Side-chain replacements in a minibinder for a Uma2 family endonuclease

The target was a Uma2 family endonuclease from a Chloroflexia bacterium.

Target sequence: MATTTTLSEQEYRELALSEPDRNWELWNGMPRAKPPMSMKHNAVSFLLGHFLQNQLERSVYRVNVNSDRARISSRAYYIPDVIVIPAAYQRVFEHDSRALGVYAKPLPFVAEVWSPSTGDYDITAKLPLYQGRGDLEIWFIHPSERTLTVWRKQPDGTYAEGHYTSGIVPVASLPNVTIDFDALLDG

Starting binder: MTKEEILQQITMQMMFLEAILEAIDDDDDDDDDDDDDDDAYEEAFEQPLGQFIKFIASVIEEQKQ

A model of the two together, with the target as the first chain:
């Protein structure tokens, strides 16, 4: 009998540590490994991380690609394609030998890159969850359609939506950071 | 940058600094012992604050024309 196995938060953490070959997420209590992503998805994700880190002092901000987790609740953990993290947040975890990078608190930047294996549903489902976490700037990138959608948190708690198809895009939540979107997609 | 872009960036960066301060206050973990975690969170605020101040200085330089 196939069991619908929901995991407690502790069980999820144990799964993620014991099966490190897979990028385990937690979707409404159900563990779900991220599927293999397209070559284009991986290249764009890496290059975005590269452009971001080149403009940020690692002693102040660190960039992770498809590795650490955004925690929404005891039932929801996601692994964003790209995040920017205050470096001090990682130092808080440095003494934990179980060393999963898990961030429950708002991040300045979170990005998802579309891939055929995840489709539109995963991106659409994650947006309100990142917004509920209070993440300041959220980017969704669609490499094939060559579109970027940006959500930027406002003082009243709502998000302003922007759209780009080319050009230099500021990362408004971070000092002096811009992304050449054409170079990102074509580099 | 336009005035609107400057304001947006200042506003968002200040909102993030505020989120860091709230993260320092929002721990229901252990408040035991030493200040190691507190020092890390103070660095988490102070270092981004320093970068924000540098950003403000750069905006001022651009606006001197």
């Amino acid at each position: 009998m196939a069991t619908t196995t929901t995991l407690s938060e502790q069980e999820y953490r144990e799964l993620a540590l014991s099966e490190p070959d897979r990028n385990w997420e937690l979707w409404n209590g159900m563990p779900r490994a991220k599927p293999p992503m397209s070559m284009k998805h991986n290249a764009v994700s890496f290059l975005l991380g590269h452009f971001l880190q080149n403009q940020l002092e690692r002693s102040v901000y660190r960039v992770n690609v498809n590795s650490d987790r955004a925690r929404i609740s005891s039932r929801a953990y996601y692994i964003p394609d790209v995040i920017v993290i205050p470096a001090a947040y990682q130092r808080v975890f440095e003494h934990d030998s179980r060393a999963l990078g898990v961030y429950a608190k708002p991040l300045p930047f979170v990005a998802e890159v579309w891939s055929p294996s995840t489709g539109d549903y995963d991106i659409t489902a994650k947006l309100p969850l990142y917004q509920g976490r209070g993440d300041l700037e959220i980017w969704f990138i669609h490499p094939s359609e060559r579109t970027l959608t940006v959500w930027r948190k406002q003082p009243d708690g709502t998000y302003a939506e922007g759209h780009y198809t080319s050009g230099i895009v500021p990362v408004a939540s971070l000092p002096n950071v811009t992304i050449d979107f054409d170079a990102l997609l074509d580099g | 940058m336009t005035k609107e872009e400057i304001l947006q960036q200042i506003t968002m960066q200040m909102m993030f600094l505020e989120a860091i301060l709230e993260a320092i206050d929002d721990d229901d973990d252990d408040d035991d012992d030493d200040d190691d975690d507190d020092d890390a969170y103070e660095e988490a605020f102070e270092q981004p604050l320093g970068q924000f101040i540098k950003f403000i200085a750069s905006v001022i330089e651009e606006q001197k024309q």

All the structures and effects described here were computed, with each design judged at its predicted interface, and none was measured.

1. The first variant combined Q13R and Q47N. Gln13, in the binder's first helix, had hydrogen-bonded to the backbone of target Ala172 and Leu174 and lain against Ser173, Leu174 and Pro175. Gln47, in the second helix, had touched target Val60. The pair was predicted to weaken binding greatly, and the starting design remained the incumbent. No reliable pose emerged. Arginine may have fitted poorly against the target loop, but the shortening at 47 could also have contributed.

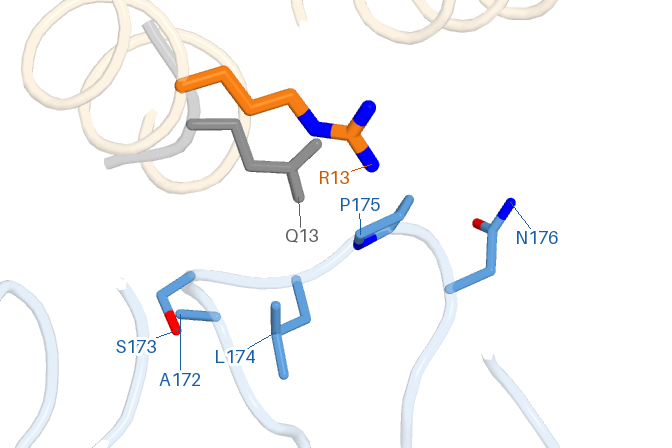
Q13R beside target residues Ala172 to Asn176, with the old side chain in gray, the new one in orange and the target in blue. Here and below, any dashes link polar atoms that lie close in one sampled model; the text goes by what most predictions agree on, which may be fewer bonds.

2. V59S replaced a second-helix valine that had no stable contact with the target. Predicted binding weakened sharply, and the variant was dropped. Ser59 made no lasting contact either, but the interface shifted. Among other changes, binder Met12 lost target Glu137, and Gln13 traded its backbone hydrogen bond to target Ala172 for one to Ser173. These shifts did not clearly explain so large a loss.

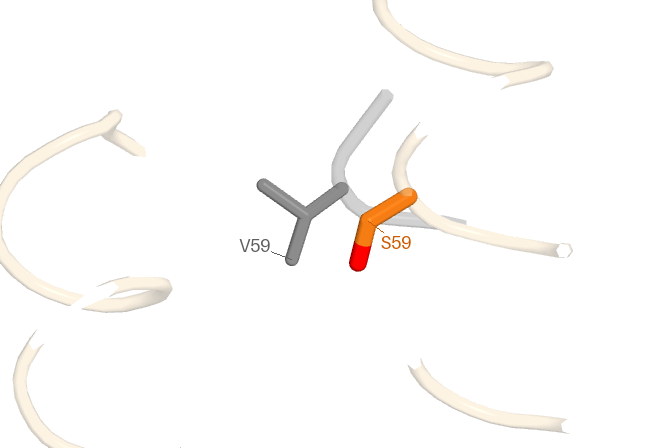
V59S, with no target residue near enough to be drawn.

3. Q13W exchanged only the glutamine that hydrogen-bonded to the backbone of target Ala172 and Leu174. This replacement was predicted to weaken binding severely and was not kept. The complex could not be placed with confidence. A rigid indole was probably too bulky here, and it could not reproduce the amide's hydrogen bonding.

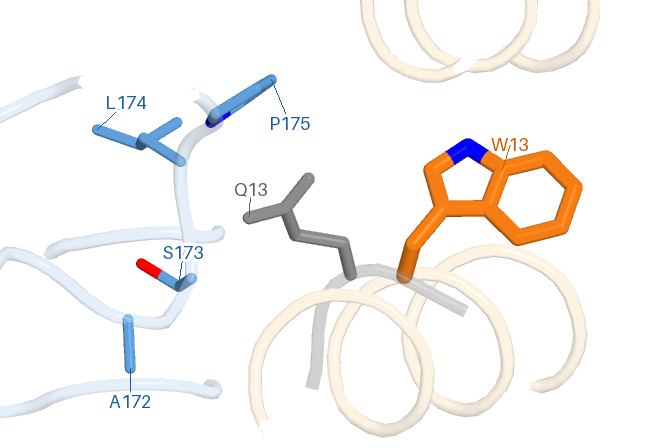
Q13W beside target Ala172, Ser173, Leu174 and Pro175.

4. Q13M was paired with A23Q, changing the same glutamine and a first-helix alanine that rested on target Lys105. Binding was predicted to weaken, so the incumbent stood. Met13 touched only target Pro175, while Gln23 stayed on Lys105. Binder Gln9 left target Ala172 and hydrogen-bonded to the backbone of Val171 and Leu174. Losing the amide at 13 was a plausible cause, though neither replacement was isolated.

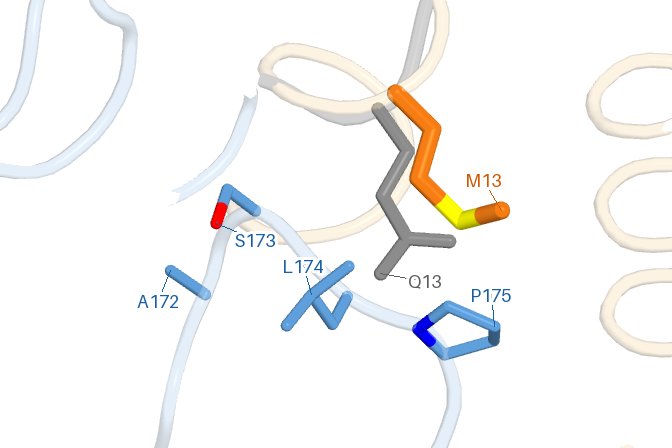
Q13M next to target residues Ala172 to Pro175.

5. Q9E and Y41K altered both helices, where Gln9 had lain against target Ala172 and Tyr41 against target Val92. Together they were predicted to weaken binding by a wide margin and were discarded. There was no dependable pose to inspect. Each put a charge beside a nonpolar target side chain, so either could have been costly.

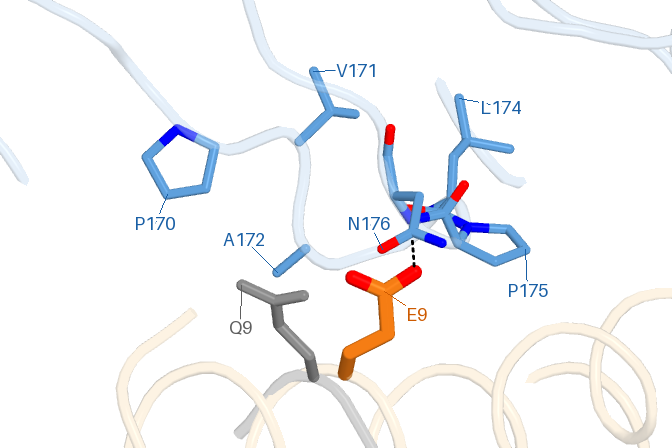
Q9E with target Pro170, Val171, Ala172, Leu174, Pro175 and Asn176.

6. F55Y added a hydroxyl to the second-helix ring that sat on target Pro175. The variant was predicted to weaken binding, and phenylalanine was retained. Tyr55 kept Pro175 and also reached target Asn176, but gained no hydrogen bond. The hydroxyl may have given up water without finding a partner.

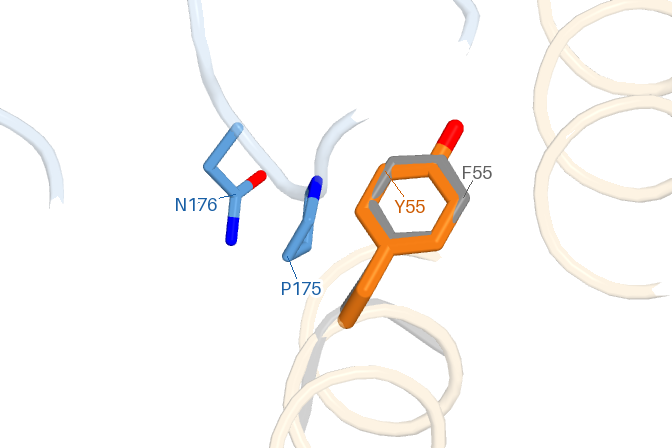
F55Y beside target Pro175 and Asn176.

7. M12L changed a first-helix methionine that nestled among target Leu136, Glu137, Arg152, Ala172 and Ser173. It was predicted to strengthen binding, and the variant became the incumbent. Leu12 exchanged Glu137 for Lys153 and kept the other neighbors, while binder Gln8 gained a hydrogen bond to target Arg152. The branched, less flexible leucine probably filled the site at a lower cost in conformational freedom, and may have let the helix settle closer to Arg152.

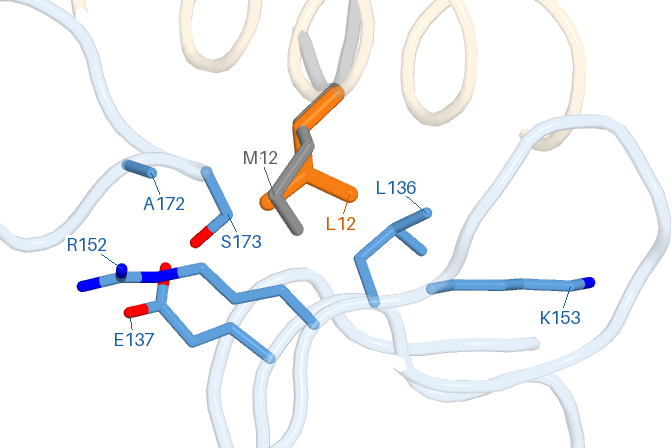
M12L among target Leu136, Glu137, Arg152, Lys153, Ala172 and Ser173.

8. Q9H and E43P replaced the glutamine on target Ala172 and a second-helix glutamate that formed a salt bridge with target Arg91. The combination was predicted to weaken binding substantially and was set aside. Its pose was uncertain. Proline could not form the salt bridge and might have distorted the helix, while histidine might have crowded the target loop.

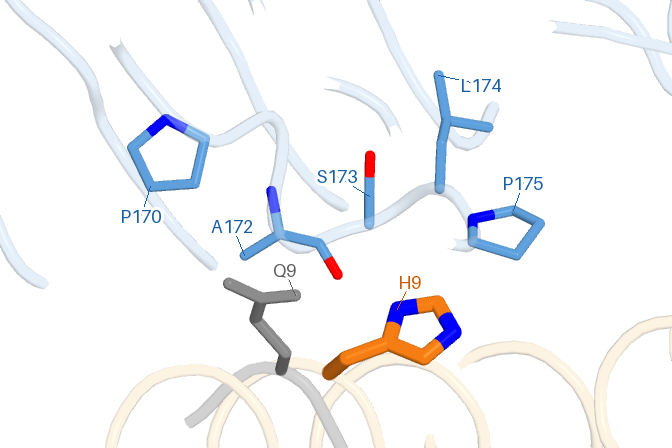
Q9H with target Pro170 and residues Ala172 to Pro175.

9. Q9I and Q13M together removed the first-helix amides facing the target loop from Ala172 to Pro175. Predicted binding weakened greatly, leaving the incumbent in place. No trustworthy arrangement of the chains was found. Neither new side chain could donate a hydrogen bond to the loop's backbone, which may explain the loss, although their shares could not be separated.

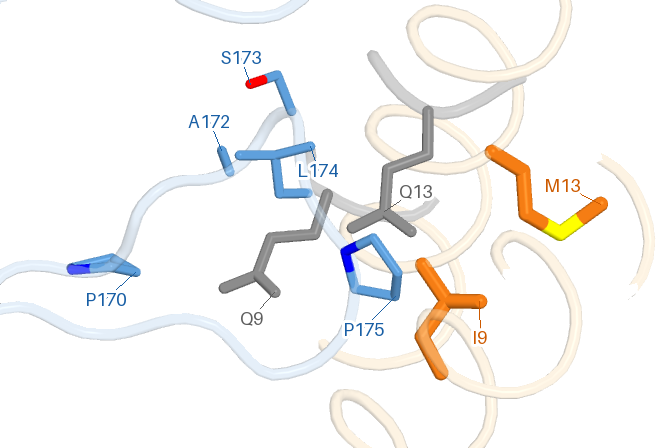
Q13M and Q9I laid onto the earlier design's pose, with target Pro170 and residues Ala172 to Pro175.

10. Q9S was combined with P48V. Gln9 had touched target Ala172, and Pro48, within the second helix, had touched target Val60 and Tyr61. This pair was predicted to strengthen binding and joined Leu12 in the incumbent. Ser9 hydrogen-bonded to the backbone of Ala172, while binder Gln13 lost its hydrogen bonds to the loop. Val48 kept only Tyr61, and binder Tyr41 gained target Tyr89 and Lys105. The short serine may have anchored the loop more closely, and removing proline may have steadied the helix, but neither was tested alone.

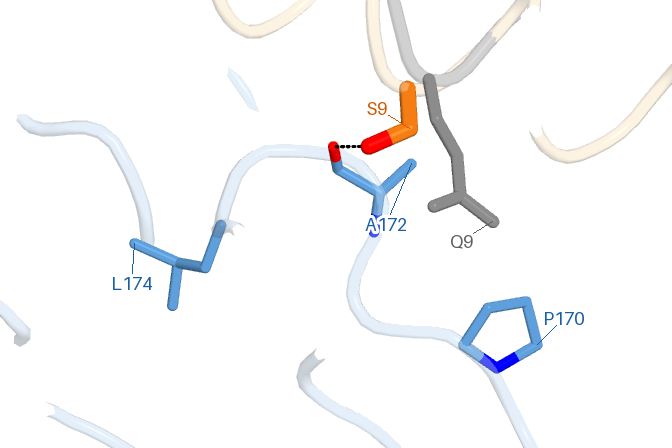
Q9S beside target Pro170, Ala172 and Leu174.

11. D37L and F45Y changed second-helix residues that had no persistent target contact. They were predicted to leave binding about the same and were not adopted. Leu37 reached target Val92, whereas Tyr45 stayed off the interface. The new hydrophobic contact was probably too peripheral to matter.

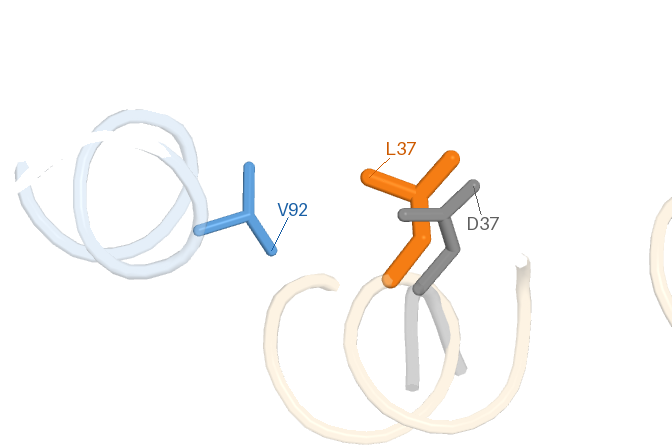
D37L beside target Val92.

12. D26E was tried with D37L. Asp26, in the first helix, had formed a salt bridge with target Lys105 in the incumbent, and Asp37 had no regular partner. Predicted binding hardly moved, so the incumbent stayed. Glu26 preserved the salt bridge, and Leu37 again met target Val92 without evident benefit.

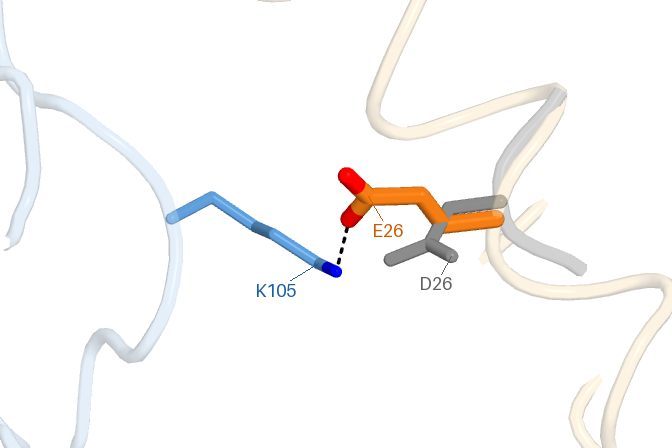
D26E beside target Lys105.

13. D26E alone lengthened the acidic side chain paired with target Lys105. No appreciable change in binding was predicted, and aspartate was retained. Glu26 made the same salt bridge, suggesting that the flexible lysine could accommodate either length.

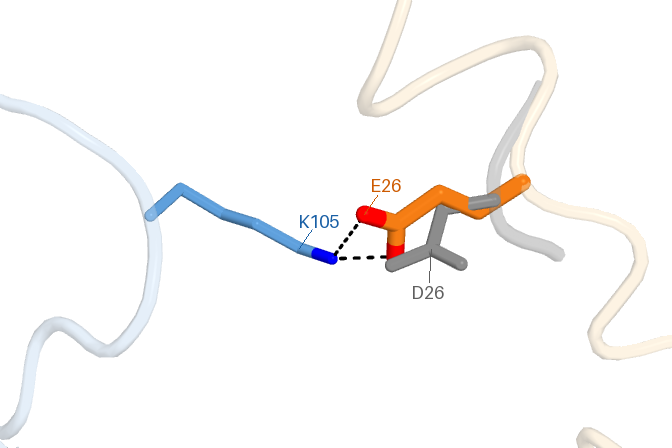
The single replacement D26E with target Lys105.

14. L7E put a charge on the first helix, replacing a leucine without a steady target partner. Binding was predicted to stay much as it was, and the replacement was not carried forward. Glu7 also remained clear of the target, which probably explained the tolerance, though binder Glu5 gained a contact with target Pro170.

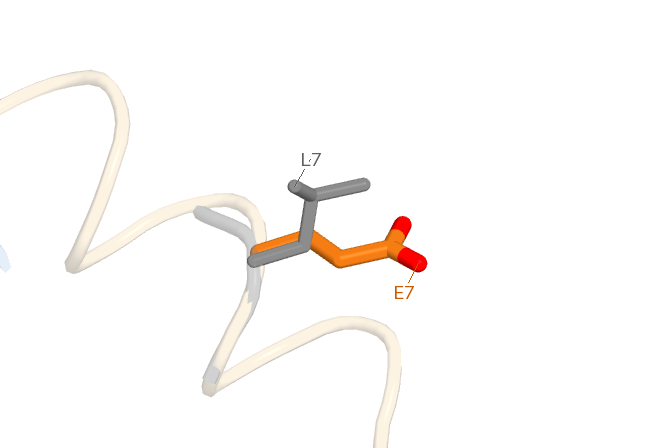
L7E, with no target residue within drawing range.

15. Q51A trimmed a second-helix glutamine that lay against target Glu57, Val60 and Tyr61. The predicted effect on binding was negligible, and the incumbent was kept. Ala51 only grazed target Val60 and Pro175, while binder Gln13 regained contact with target Leu174. The glutamine's contacts apparently contributed little, or the shift compensated for them.

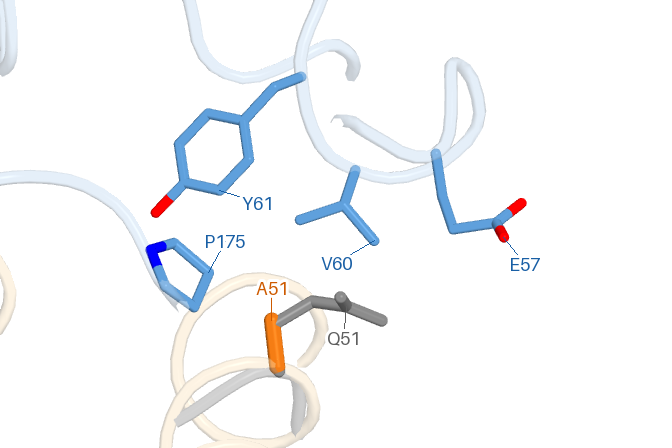
Q51A with target Glu57, Val60, Tyr61 and Pro175.

16. E46P introduced proline into the second helix, at a glutamate that had no consistent target contact. Predicted binding was essentially unchanged, and the variant was not taken up. Pro46 also stayed away from the target. Proline often disrupts helices, but any distortion here seemed to spare the interface.

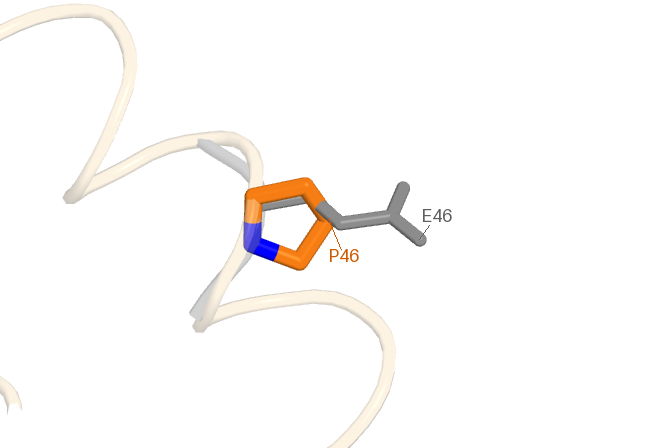
E46P, with no target residue close enough to show.

17. D37L was next paired with V59S, both at second-helix positions lacking stable target contacts. The variant was predicted to bind about as well as the incumbent and did not displace it. Leu37 brushed target Val92, Ser59 found no partner, and binder Gln51 lost target Glu57. V59S had been very costly in the starting design. The improved interface may have tolerated it better, or Leu37 may have offset it.

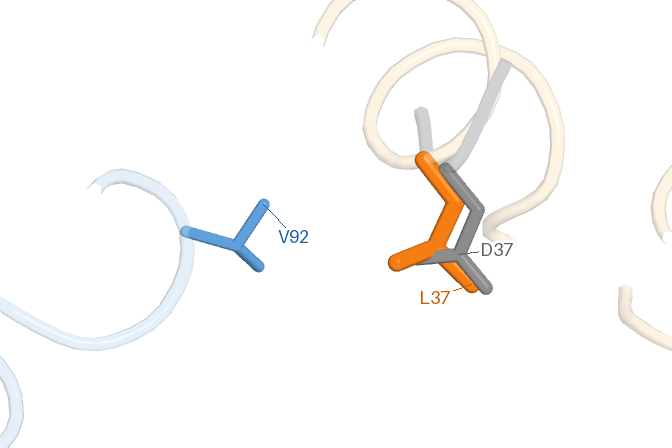
D37L near target Val92.

18. E5Q and D33T removed negative charges from the binder. Glu5, in the first helix, had only skimmed target Pro170, and Asp33, in the connecting loop, had no lasting contact. Binding was predicted to remain similar, and neither replacement was kept. Gln5 skimmed the same proline and Thr33 stayed free, so these charges appeared to matter little.

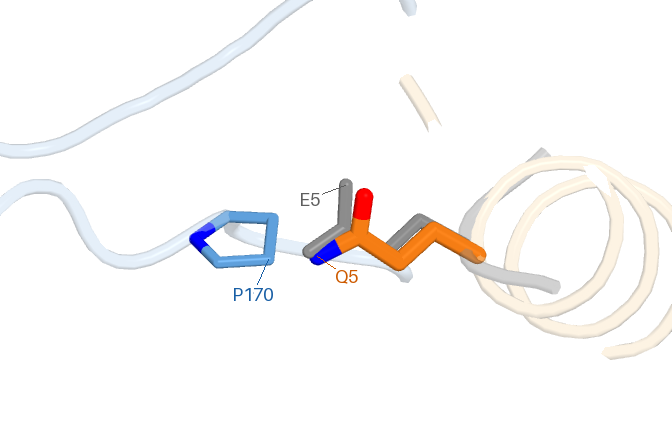
E5Q beside target Pro170.

The best design overall was the variant from trial 10, carrying Q9S, M12L and P48V. Its interface was modelled with confidence, and it was predicted to bind far more strongly than the starting design.

Final binder: MTKEEILQSITLQMMFLEAILEAIDDDDDDDDDDDDDDDAYEEAFEQVLGQFIKFIASVIEEQKQ

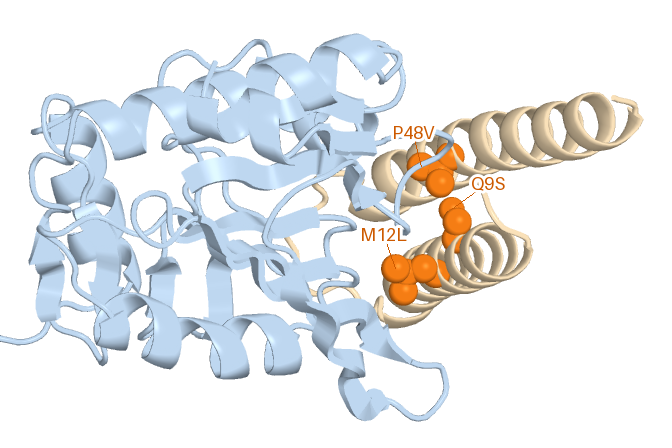
The whole final complex, with the target in pale blue, the binder in pale orange and the side chains that differ from the start as orange spheres.

The predictions favored a hydrophobic face on the binder's first helix, with leucine preferred over methionine at 12, against target Leu136, Arg152, Lys153 and Ala172. Binder Met15 and Phe16 extended this face around target Leu136, though neither was varied. Beside it, the favored design offered hydrogen bonds from Gln8 to target Arg152 and from a small serine at 9 to the backbone of target Ala172. Glutamine was preferred at 13, although its alternatives were all tested before Ser9 arrived and its own hydrogen bonds disappeared.

On the second helix, the predictions favored phenylalanine over tyrosine at 55, against target Pro175, and, in company with Ser9, valine at 48 against target Tyr61. The best design also kept Tyr41 on target Tyr89 and Lys105, Glu43 paired with target Arg91, and an acid at 26, where either length suited target Lys105. Replacements at binder positions 5, 7, 33, 37, 45, 46 and 51 made little difference, while the effect at 59 varied with context. The predictions argued against tryptophan at 13, and against the combinations that placed arginine or methionine there, or glutamate, histidine or isoleucine at 9, facing the target's Ala172 to Pro175 loop.